# Mutations in a minibinder against prefoldin subunit beta

The target is prefoldin subunit beta from a Candidatus Aenigmatarchaeota archaeon, or possibly one domain of that protein. Its site combines helical surfaces with a neighbouring stretch of β-strand. All structures and effects described here are computed, and none comes from a binding experiment.

Target sequence: MNEEQTQAMVMQFQQYQQQLQSVLIQKETLQMQLMEMNKAVEELDSSKNEKAYKITGQIMVSKPVEDIKKELLETKEALEIRIQSMEKTEEKITLKLKEMESELRKLMK

Starting binder, 66 residues: MMIVVIVKRDDGTITVSAYAFDEDNGKSASARITFPEEDLGDLDDDERDILEAARRIAQEALKRLR

Predicted starting complex, target first:
């Protein structure tokens, strides 16, 4: 492999590193949102009230706790699927970086 | 999505919590205030004070979401 091809591989390696960092940040953001949803569900479960409030626009509307909880759990399921997808993307990028690192080490021997 | 939860705890305190979730960008925030139930006056005034606190906490959670 000539010098130009090695330099192109190094640049591509750096691009995948930037992509991995972006994926990790996005995953962490979603994980923090999941943690906040879990706290909300736990607080609803510890509540002995039959109603809680949902804010739509600038209006606070009283709704049954079970309805709000159902909505949170549906959103939580969608969030968990997104996190799993990001974990798979993270794994793919990590494996690709390992392969490229191995190839670059061979070229430098 | 934003919700407000009001919990009367066994230790005689009331917690008002607001949770804000931005499903598009994945950001979230929460805010809460806890106070002794005895800081509230009559029952009618207490309900109004609790709902007003809920509105203020919801505004705080919106600020933190940004």

The binder's first strand pairs with the target's Tyr53–Ile55 strand, while its sheet lies across the helix bearing target Gln33, Glu36 and Glu43. Each step mutates the parent sequence, meaning the best binder so far, and is compared with it.

## Step 1: V4F and K27P

Binder Val4, in the first strand, forms a backbone hydrogen bond with target Tyr53 and rests against Ile55. Lys27, in the third strand, only grazes target Thr29 and Gln33. The variant ranks worse and yields no reliable complex. Phenylalanine may crowd the paired strands, or proline may distort the sheet.

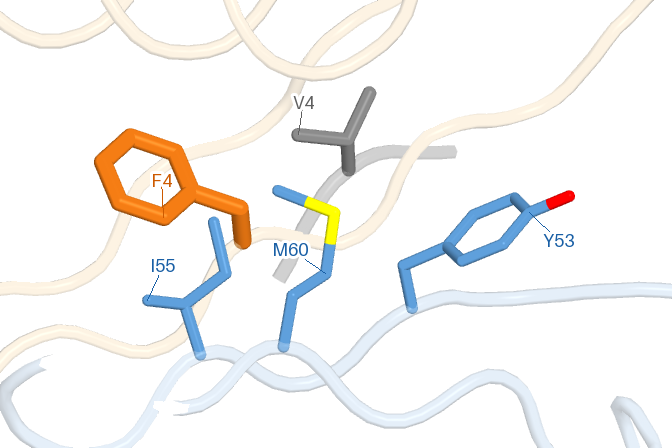
Binder mutation V4F beside target Tyr53, Ile55 and Met60, with the old side chain gray, the new one orange and target residues blue. Dashes in these pictures mark polar contacts in a single prediction; a bond that most other predictions lack is treated as absent in the text.

## Step 2: V5I, D46A and Q59L

Val5, in the binder's first strand, lies against target Glu43 and Leu44, whereas Asp46 and Gln59 in the binder's helix have no lasting contact with the target. This combination ranks better and becomes the parent sequence. Ile5 also reaches target Ala40, and binder Lys27 gains a backbone hydrogen bond to target Gln33. Isoleucine's extra carbon plausibly fills space while preserving the branched shape that suits a strand. Ala46 and Leu59 stay off the interface but may also contribute.

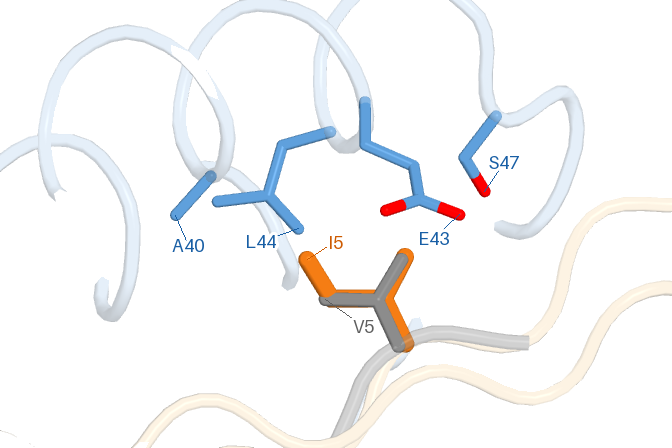
Binder mutation V5I with target Ala40, Glu43, Leu44 and Ser47.

## Step 3: Y19L and R32K

Binder Tyr19, in the second strand, covers target Lys39 and Ala40 and hydrogen-bonds to Glu43, which binder Arg32 brushes from the third strand. The pair ranks far worse, with no dependable binding mode predicted. Lysine keeps arginine's charge, so the likelier cause is leucine, which lacks both tyrosine's ring and its hydroxyl.

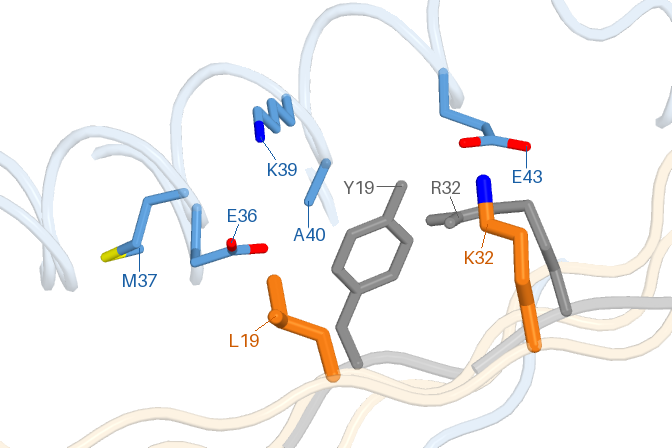
Binder mutations Y19L and R32K with target Glu36, Met37, Lys39, Ala40 and Glu43.

## Step 4: M2T

Binder Met2 pairs through its backbone with target Ile55 and also leans on that residue. With threonine here the design ranks better, and the mutation is carried forward. Thr2 keeps both interactions. Binder Ala58 now meets target Ile55, while binder Ile3 loses touch with target Leu72. Threonine favors strand conformations, so it may steady the pairing, and its shorter side chain may leave room for the binder's helix.

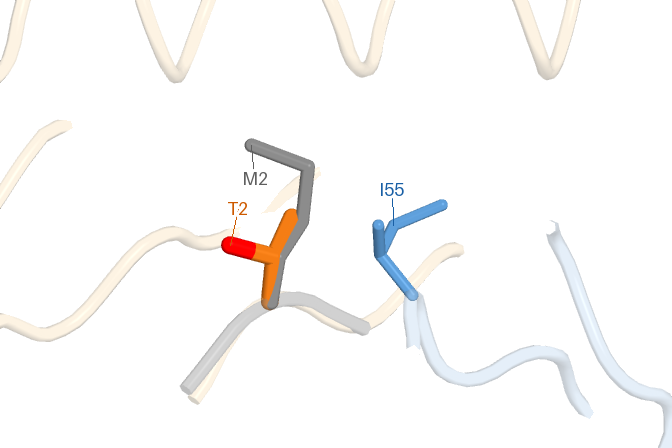
Binder mutation M2T with target Ile55.

## Step 5: V7N, Y19L and E23Q

Binder Val7 sits against target Ser47 near the end of the first strand. Tyr19 spans target Glu36, Lys39 and Ala40 and bonds to Glu43, while the binder's loop residue Glu23 touches and hydrogen-bonds to target Thr75. The triple mutant ranks far worse, and its placement is uncertain. Y19L, shared with step 3, is again a suspect, though it is not isolated.

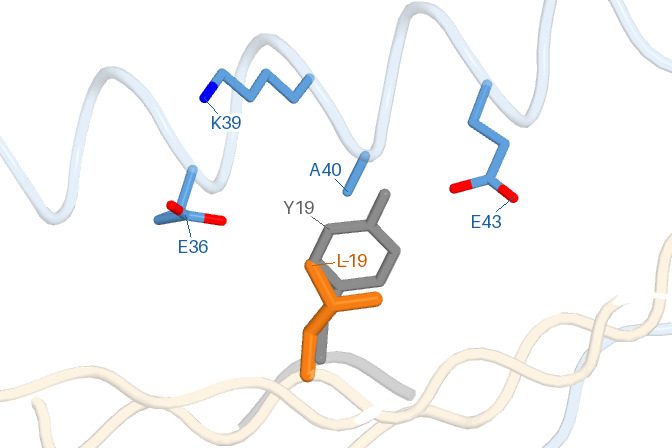
Binder mutation Y19L with target Glu36, Lys39, Ala40 and Glu43.

## Step 6: E23I, G26R and R32Y

Binder Glu23 bonds to target Thr75. In the third strand, Gly26 skims target Thr29, Leu30 and Gln33, and Arg32 skims Glu43. Together the mutations rank worse. Ile23 contacts target Thr75 and Leu79 and makes a backbone hydrogen bond to Arg82. Arg26 bonds to target Gln26 and lies along Leu30, while Tyr32 finds no stable partner. Binder Ser28 loses target Glu36. The added contacts do not explain the decline, which might reflect the loss of a flexible glycine close to the loop.

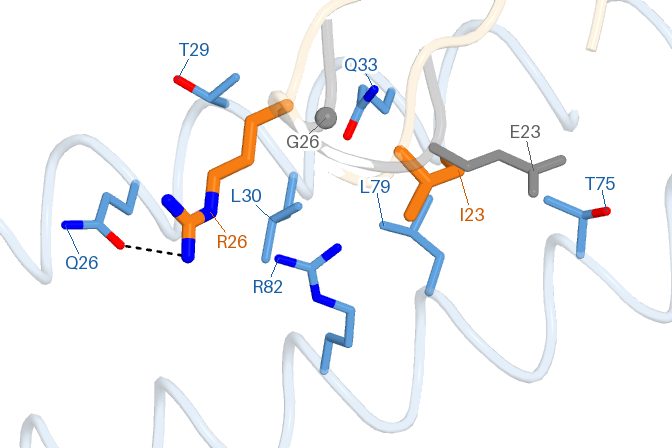
Binder mutations E23I and G26R with target Gln26, Thr29, Leu30, Gln33, Thr75, Leu79 and Arg82.

## Step 7: R9Y and Y19L

Binder Arg9, in the first strand, has only marginal contact with target Glu43, whereas Tyr19 bonds to it and covers Glu36, Lys39 and Ala40. The result ranks far worse and has no well-defined docking position. Leu19 has now fared badly alongside different partners, which suggests that it cannot replace the ring on this helix.

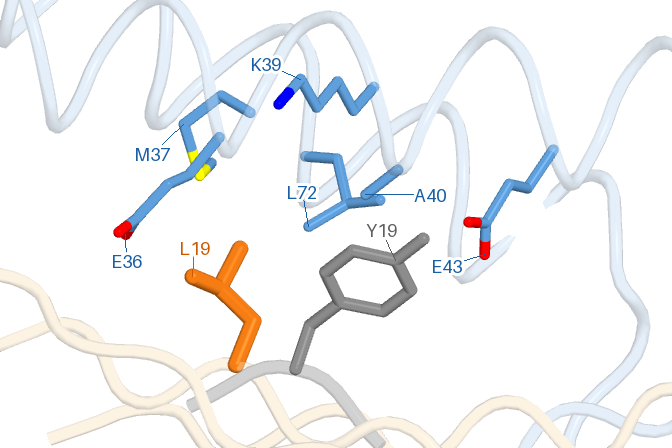
Binder mutation Y19L with target Glu36, Met37, Lys39, Ala40, Glu43 and Leu72.

## Step 8: Y19F

This mutation removes only the hydroxyl of binder Tyr19, the residue that bonds to target Glu43 and covers Glu36, Lys39 and Ala40. It ranks worse. Phe19 still lies on target Lys39 and Ala40 and now rests against Glu43, but cannot hydrogen-bond to it. The ring appears sufficient to keep the modelled complex together, with the hydroxyl adding a useful bond to the carboxylate.

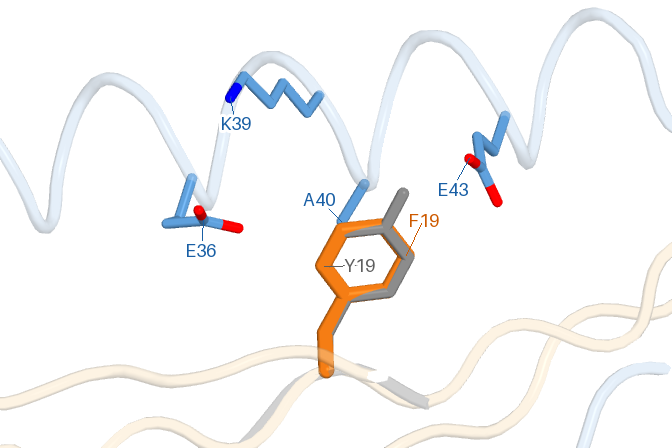
Binder mutation Y19F with target Glu36, Lys39, Ala40 and Glu43.

## Step 9: I5W and D22Y

Binder Ile5 nestles against target Glu43 and Leu44, and Asp22, in the second strand, makes a backbone hydrogen bond to target Gln33. The double mutant ranks far worse, leaving no credible model of the complex. Tryptophan is probably too large for a space that accepts valine and isoleucine, although Tyr22 could also disturb the adjoining loop.

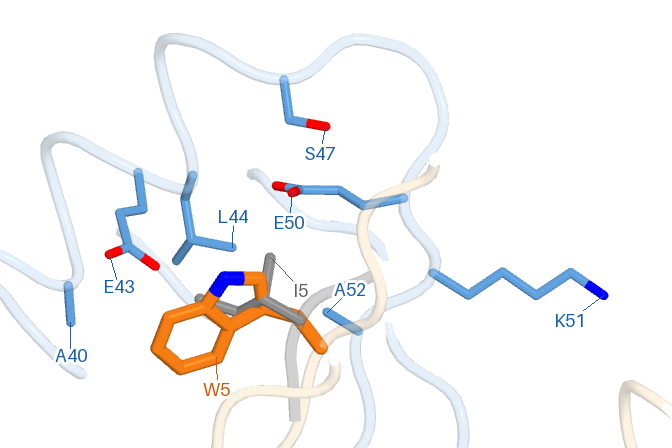
Binder mutation I5W with target Ala40, Glu43, Leu44, Ser47, Glu50, Lys51 and Ala52.

## Step 10: M1Y, R9F and A58V

Binder Met1 lies among target Lys54, Glu71 and Leu72. Arg9 grazes target Glu43, and Ala58, on the binder's helix, meets target Ile55. This set ranks far worse, and the binder cannot be placed with confidence. A rigid ring at position 1 or extra bulk at 58 might crowd the interface, but the effects cannot be separated.

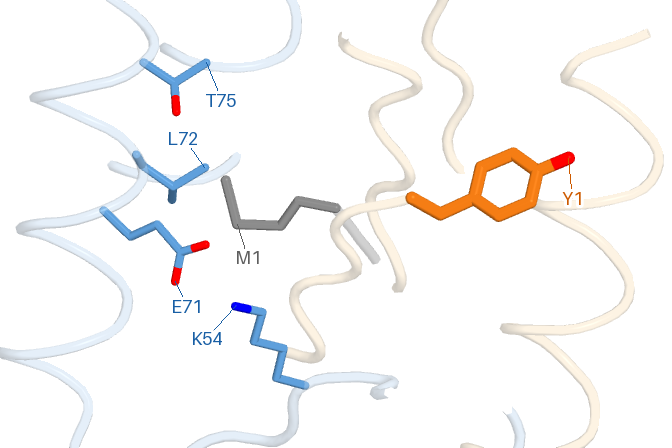
Binder mutation M1Y, laid onto the parent's pose, with target Lys54, Glu71, Leu72 and Thr75.

## Step 11: F21R, A54R and A58I

Phe21, in the binder's second strand, contacts target Glu36, Met37 and Leu72. From the binder's helix, Ala54 touches target Met60 and Ala58 touches target Ile55. The variant ranks far worse, without a trustworthy bound arrangement. The arginines bring charge to largely nonpolar contacts, and both alanines give way to larger residues. Any of these changes could be responsible.

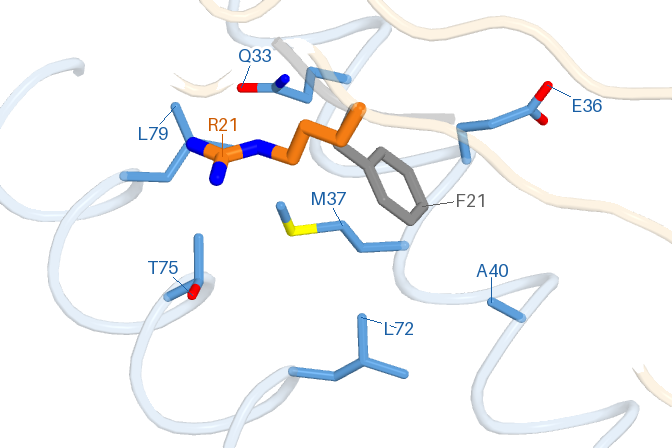
Binder mutation F21R, laid onto the parent's pose, with target Gln33, Glu36, Met37, Ala40, Leu72, Thr75 and Leu79.

## Step 12: Y19G, E23N and A54S

Binder Tyr19 covers the target helix and bonds to Glu43, Glu23 bonds to target Thr75, and Ala54 adjoins target Met60. Replacing all three ranks far worse, and no convincing complex emerges. Glycine removes the whole side chain at position 19 and tends to destabilize strands, making it the leading suspect.

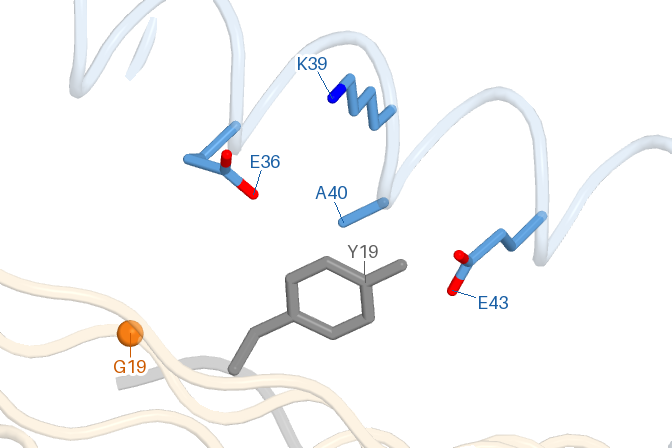
Binder mutation Y19G with target Glu36, Lys39, Ala40 and Glu43.

## Step 13: E23L and L43P

Binder Glu23 touches and hydrogen-bonds to target Thr75, while Leu43, in the binder's helix, has no persistent target contact. The pair ranks better and is adopted as the parent sequence. Leu23 rests on target Thr75 and gains a backbone hydrogen bond to Arg82. Binder Ile3 and Ile5 regain target Leu72 and Ala40, respectively.

Leucine may suit the partly nonpolar surroundings of Thr75, and Pro43, still off the interface, may stiffen the start of the binder's helix. Neither can be credited alone, particularly as Ile23 makes similar contacts in step 6 within a design that ranks worse.

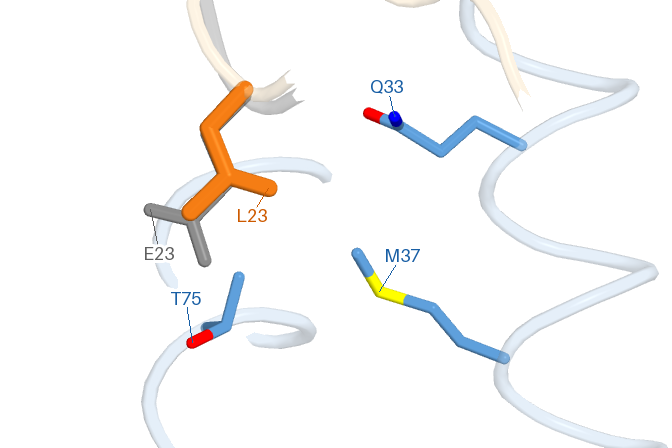
Binder mutation E23L with target Gln33, Met37 and Thr75.

## Step 14: Y19F and R55L

Binder Tyr19 covers target Lys39 and Ala40 and bonds to Glu43, and Arg55, on the binder's helix, just reaches target Met60. This variant ranks worse. Leu55 settles against target Met60 and the first strand adds contacts, but binder Ala58 loses target Ile55. Phe19 again touches Glu43 without bonding to it, a loss that the gains apparently do not offset.

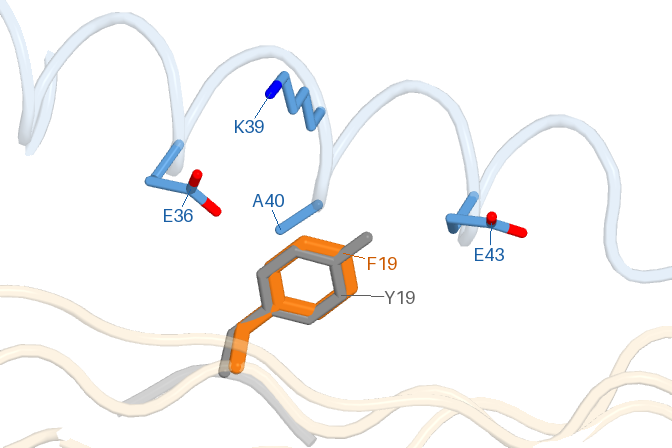
Binder mutation Y19F with target Glu36, Lys39, Ala40 and Glu43.

## Step 15: L23W

Binder Leu23 rests on target Thr75, with a backbone hydrogen bond to Arg82. Tryptophan in its place ranks worse. Trp23 spreads over target Gln33, Met37 and Thr75, but the Arg82 bond disappears, and binder Ile3 trades target Leu72 for Lys54. The large ring may shift the loop out of its preferred position.

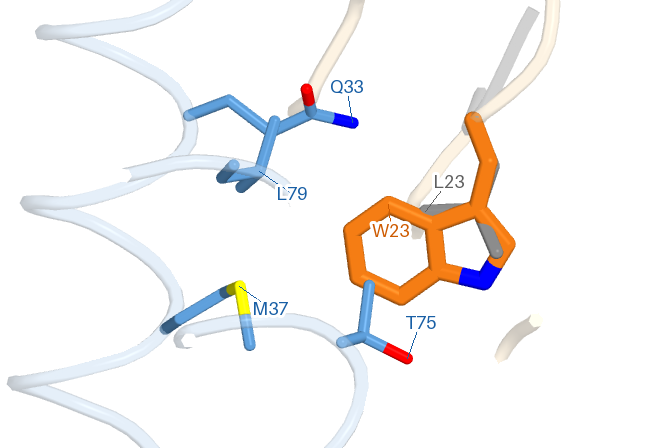
Binder mutation L23W with target Gln33, Met37, Thr75 and Leu79.

## Step 16: Y19F, D24E and K63A

Binder Tyr19 bonds to target Glu43 and covers Lys39 and Ala40. The loop residue Asp24 brushes target Arg82, and Lys63, on the binder's helix, makes no regular contact. The three mutations rank worse than the parent sequence. Phe19 touches target Glu36, Lys39, Ala40 and Glu43, while neither Glu24 nor Ala63 engages the target. The missing hydroxyl is again a plausible cause.

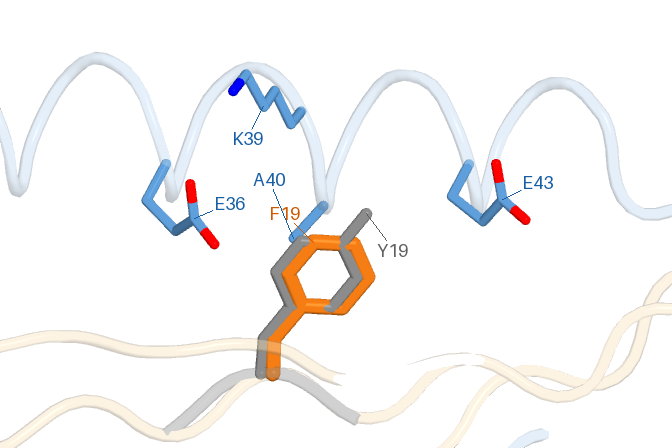
Binder mutation Y19F with target Glu36, Lys39, Ala40 and Glu43.

## Step 17: V7N

Binder Val7 lies against target Ser47. With asparagine the design ranks about the same, so the parent sequence is retained. Asn7 hydrogen-bonds to target Ser46, binder Ile6 gains a backbone bond to target Ser47, and binder Arg32 forms a salt bridge with target Glu43. These polar interactions seem only to balance the loss of valine's packing. The result also makes V7N an unlikely cause of the drop in step 5.

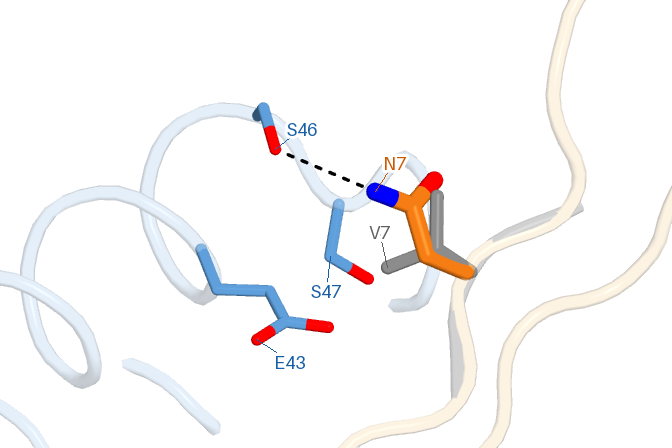
Binder mutation V7N with target Glu43, Ser46 and Ser47.

## Step 18: V7N and Y19F

Binder Val7 touches target Ser47, and Tyr19 covers target Lys39 and Ala40 while bonding to Glu43. Mutating both leaves the ranking essentially unchanged, and neither mutation is kept. Asn7 again bonds to target Ser46, and Phe19 lies across Glu36, Lys39, Ala40 and Glu43. Elsewhere, binder Arg55 gains target Met60 and Leu23 loses its bond to target Arg82. The contacts do not clearly explain why Y19F is tolerated here, but the hydroxyl is evidently dispensable in some settings.

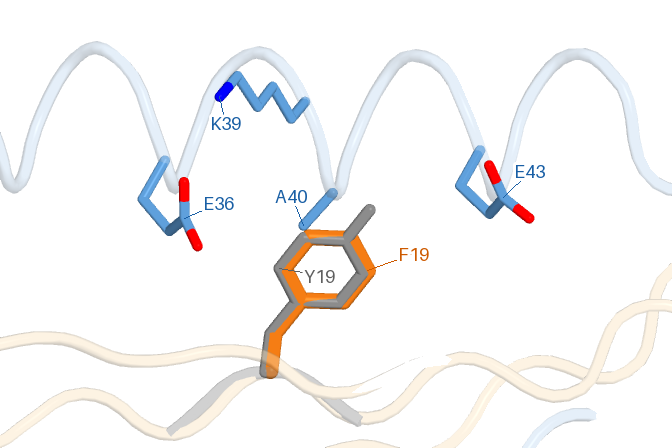
Binder mutation Y19F with target Glu36, Lys39, Ala40 and Glu43.

## Step 19: Y19F, K27P and I57V

Binder Tyr19 bonds to target Glu43, Lys27 makes a backbone hydrogen bond to target Gln33, and Ile57, in the binder's helix, stays clear of the target. The combination ranks worse. Pro27 keeps the Gln33 bond and adds contact with target Thr29, Val57 remains off the interface, and Phe19 lacks the Glu43 bond, which may explain the decline. The complex holds together with Pro27, pointing tentatively to V4F as the disruptive mutation in step 1.

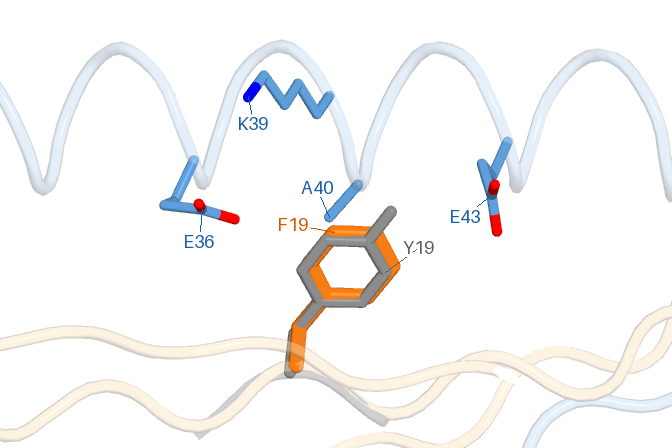
Binder mutation Y19F with target Glu36, Lys39, Ala40 and Glu43.

## The resulting design

The best design is that of step 13, carrying M2T, V5I, E23L, L43P, D46A and Q59L. It ranks far better than the starting binder, and its interface is predicted with confidence.

Final binder sequence: MTIVIIVKRDDGTITVSAYAFDLDNGKSASARITFPEEDLGDPDDAERDILEAARRIALEALKRLR

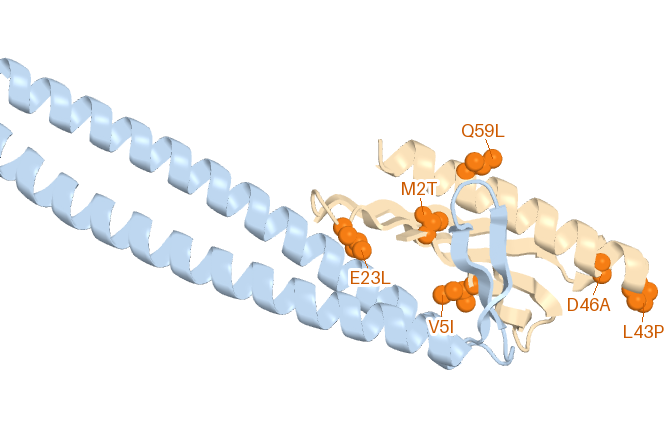
The whole final complex, with the target pale blue, the binder pale orange and side chains that differ from the start shown as orange spheres.

## What the target wants from a binder

The predictions favor an edge strand whose backbone pairs with target Ile55 and Tyr53 through binder positions 2 and 4. Compact, β-branched side chains suit this strand: threonine at 2, valine at 4, and isoleucine at 5 against target Ala40, Glu43 and Leu44. Binder Met1 and Ile3 cover target Leu72, and position 7 accepts valine or asparagine.

Across the target helix, the models favor an aromatic ring at binder position 19, preferably tyrosine for its bond to target Glu43, which binder Ser17 also engages. Binder Phe21 covers target Glu36 and Met37, and a medium-sized leucine at 23 fits beside target Thr75. On the binder's helix, Leu51, Ala54 and Ala58 present a nonpolar face to target Tyr53, Met60 and Ile55.

The predictions argue against tryptophan at binder position 23 and, in most settings, against removing the hydroxyl at 19. On evidence from combined mutations only, they also disfavor leucine or glycine at 19, large rings at 1, 4 or 5, arginine at 21, and larger residues at 54 and 58. Added contacts do not reliably improve a design here, and the models generally prefer side chains that fit the existing strand pairing and helix packing.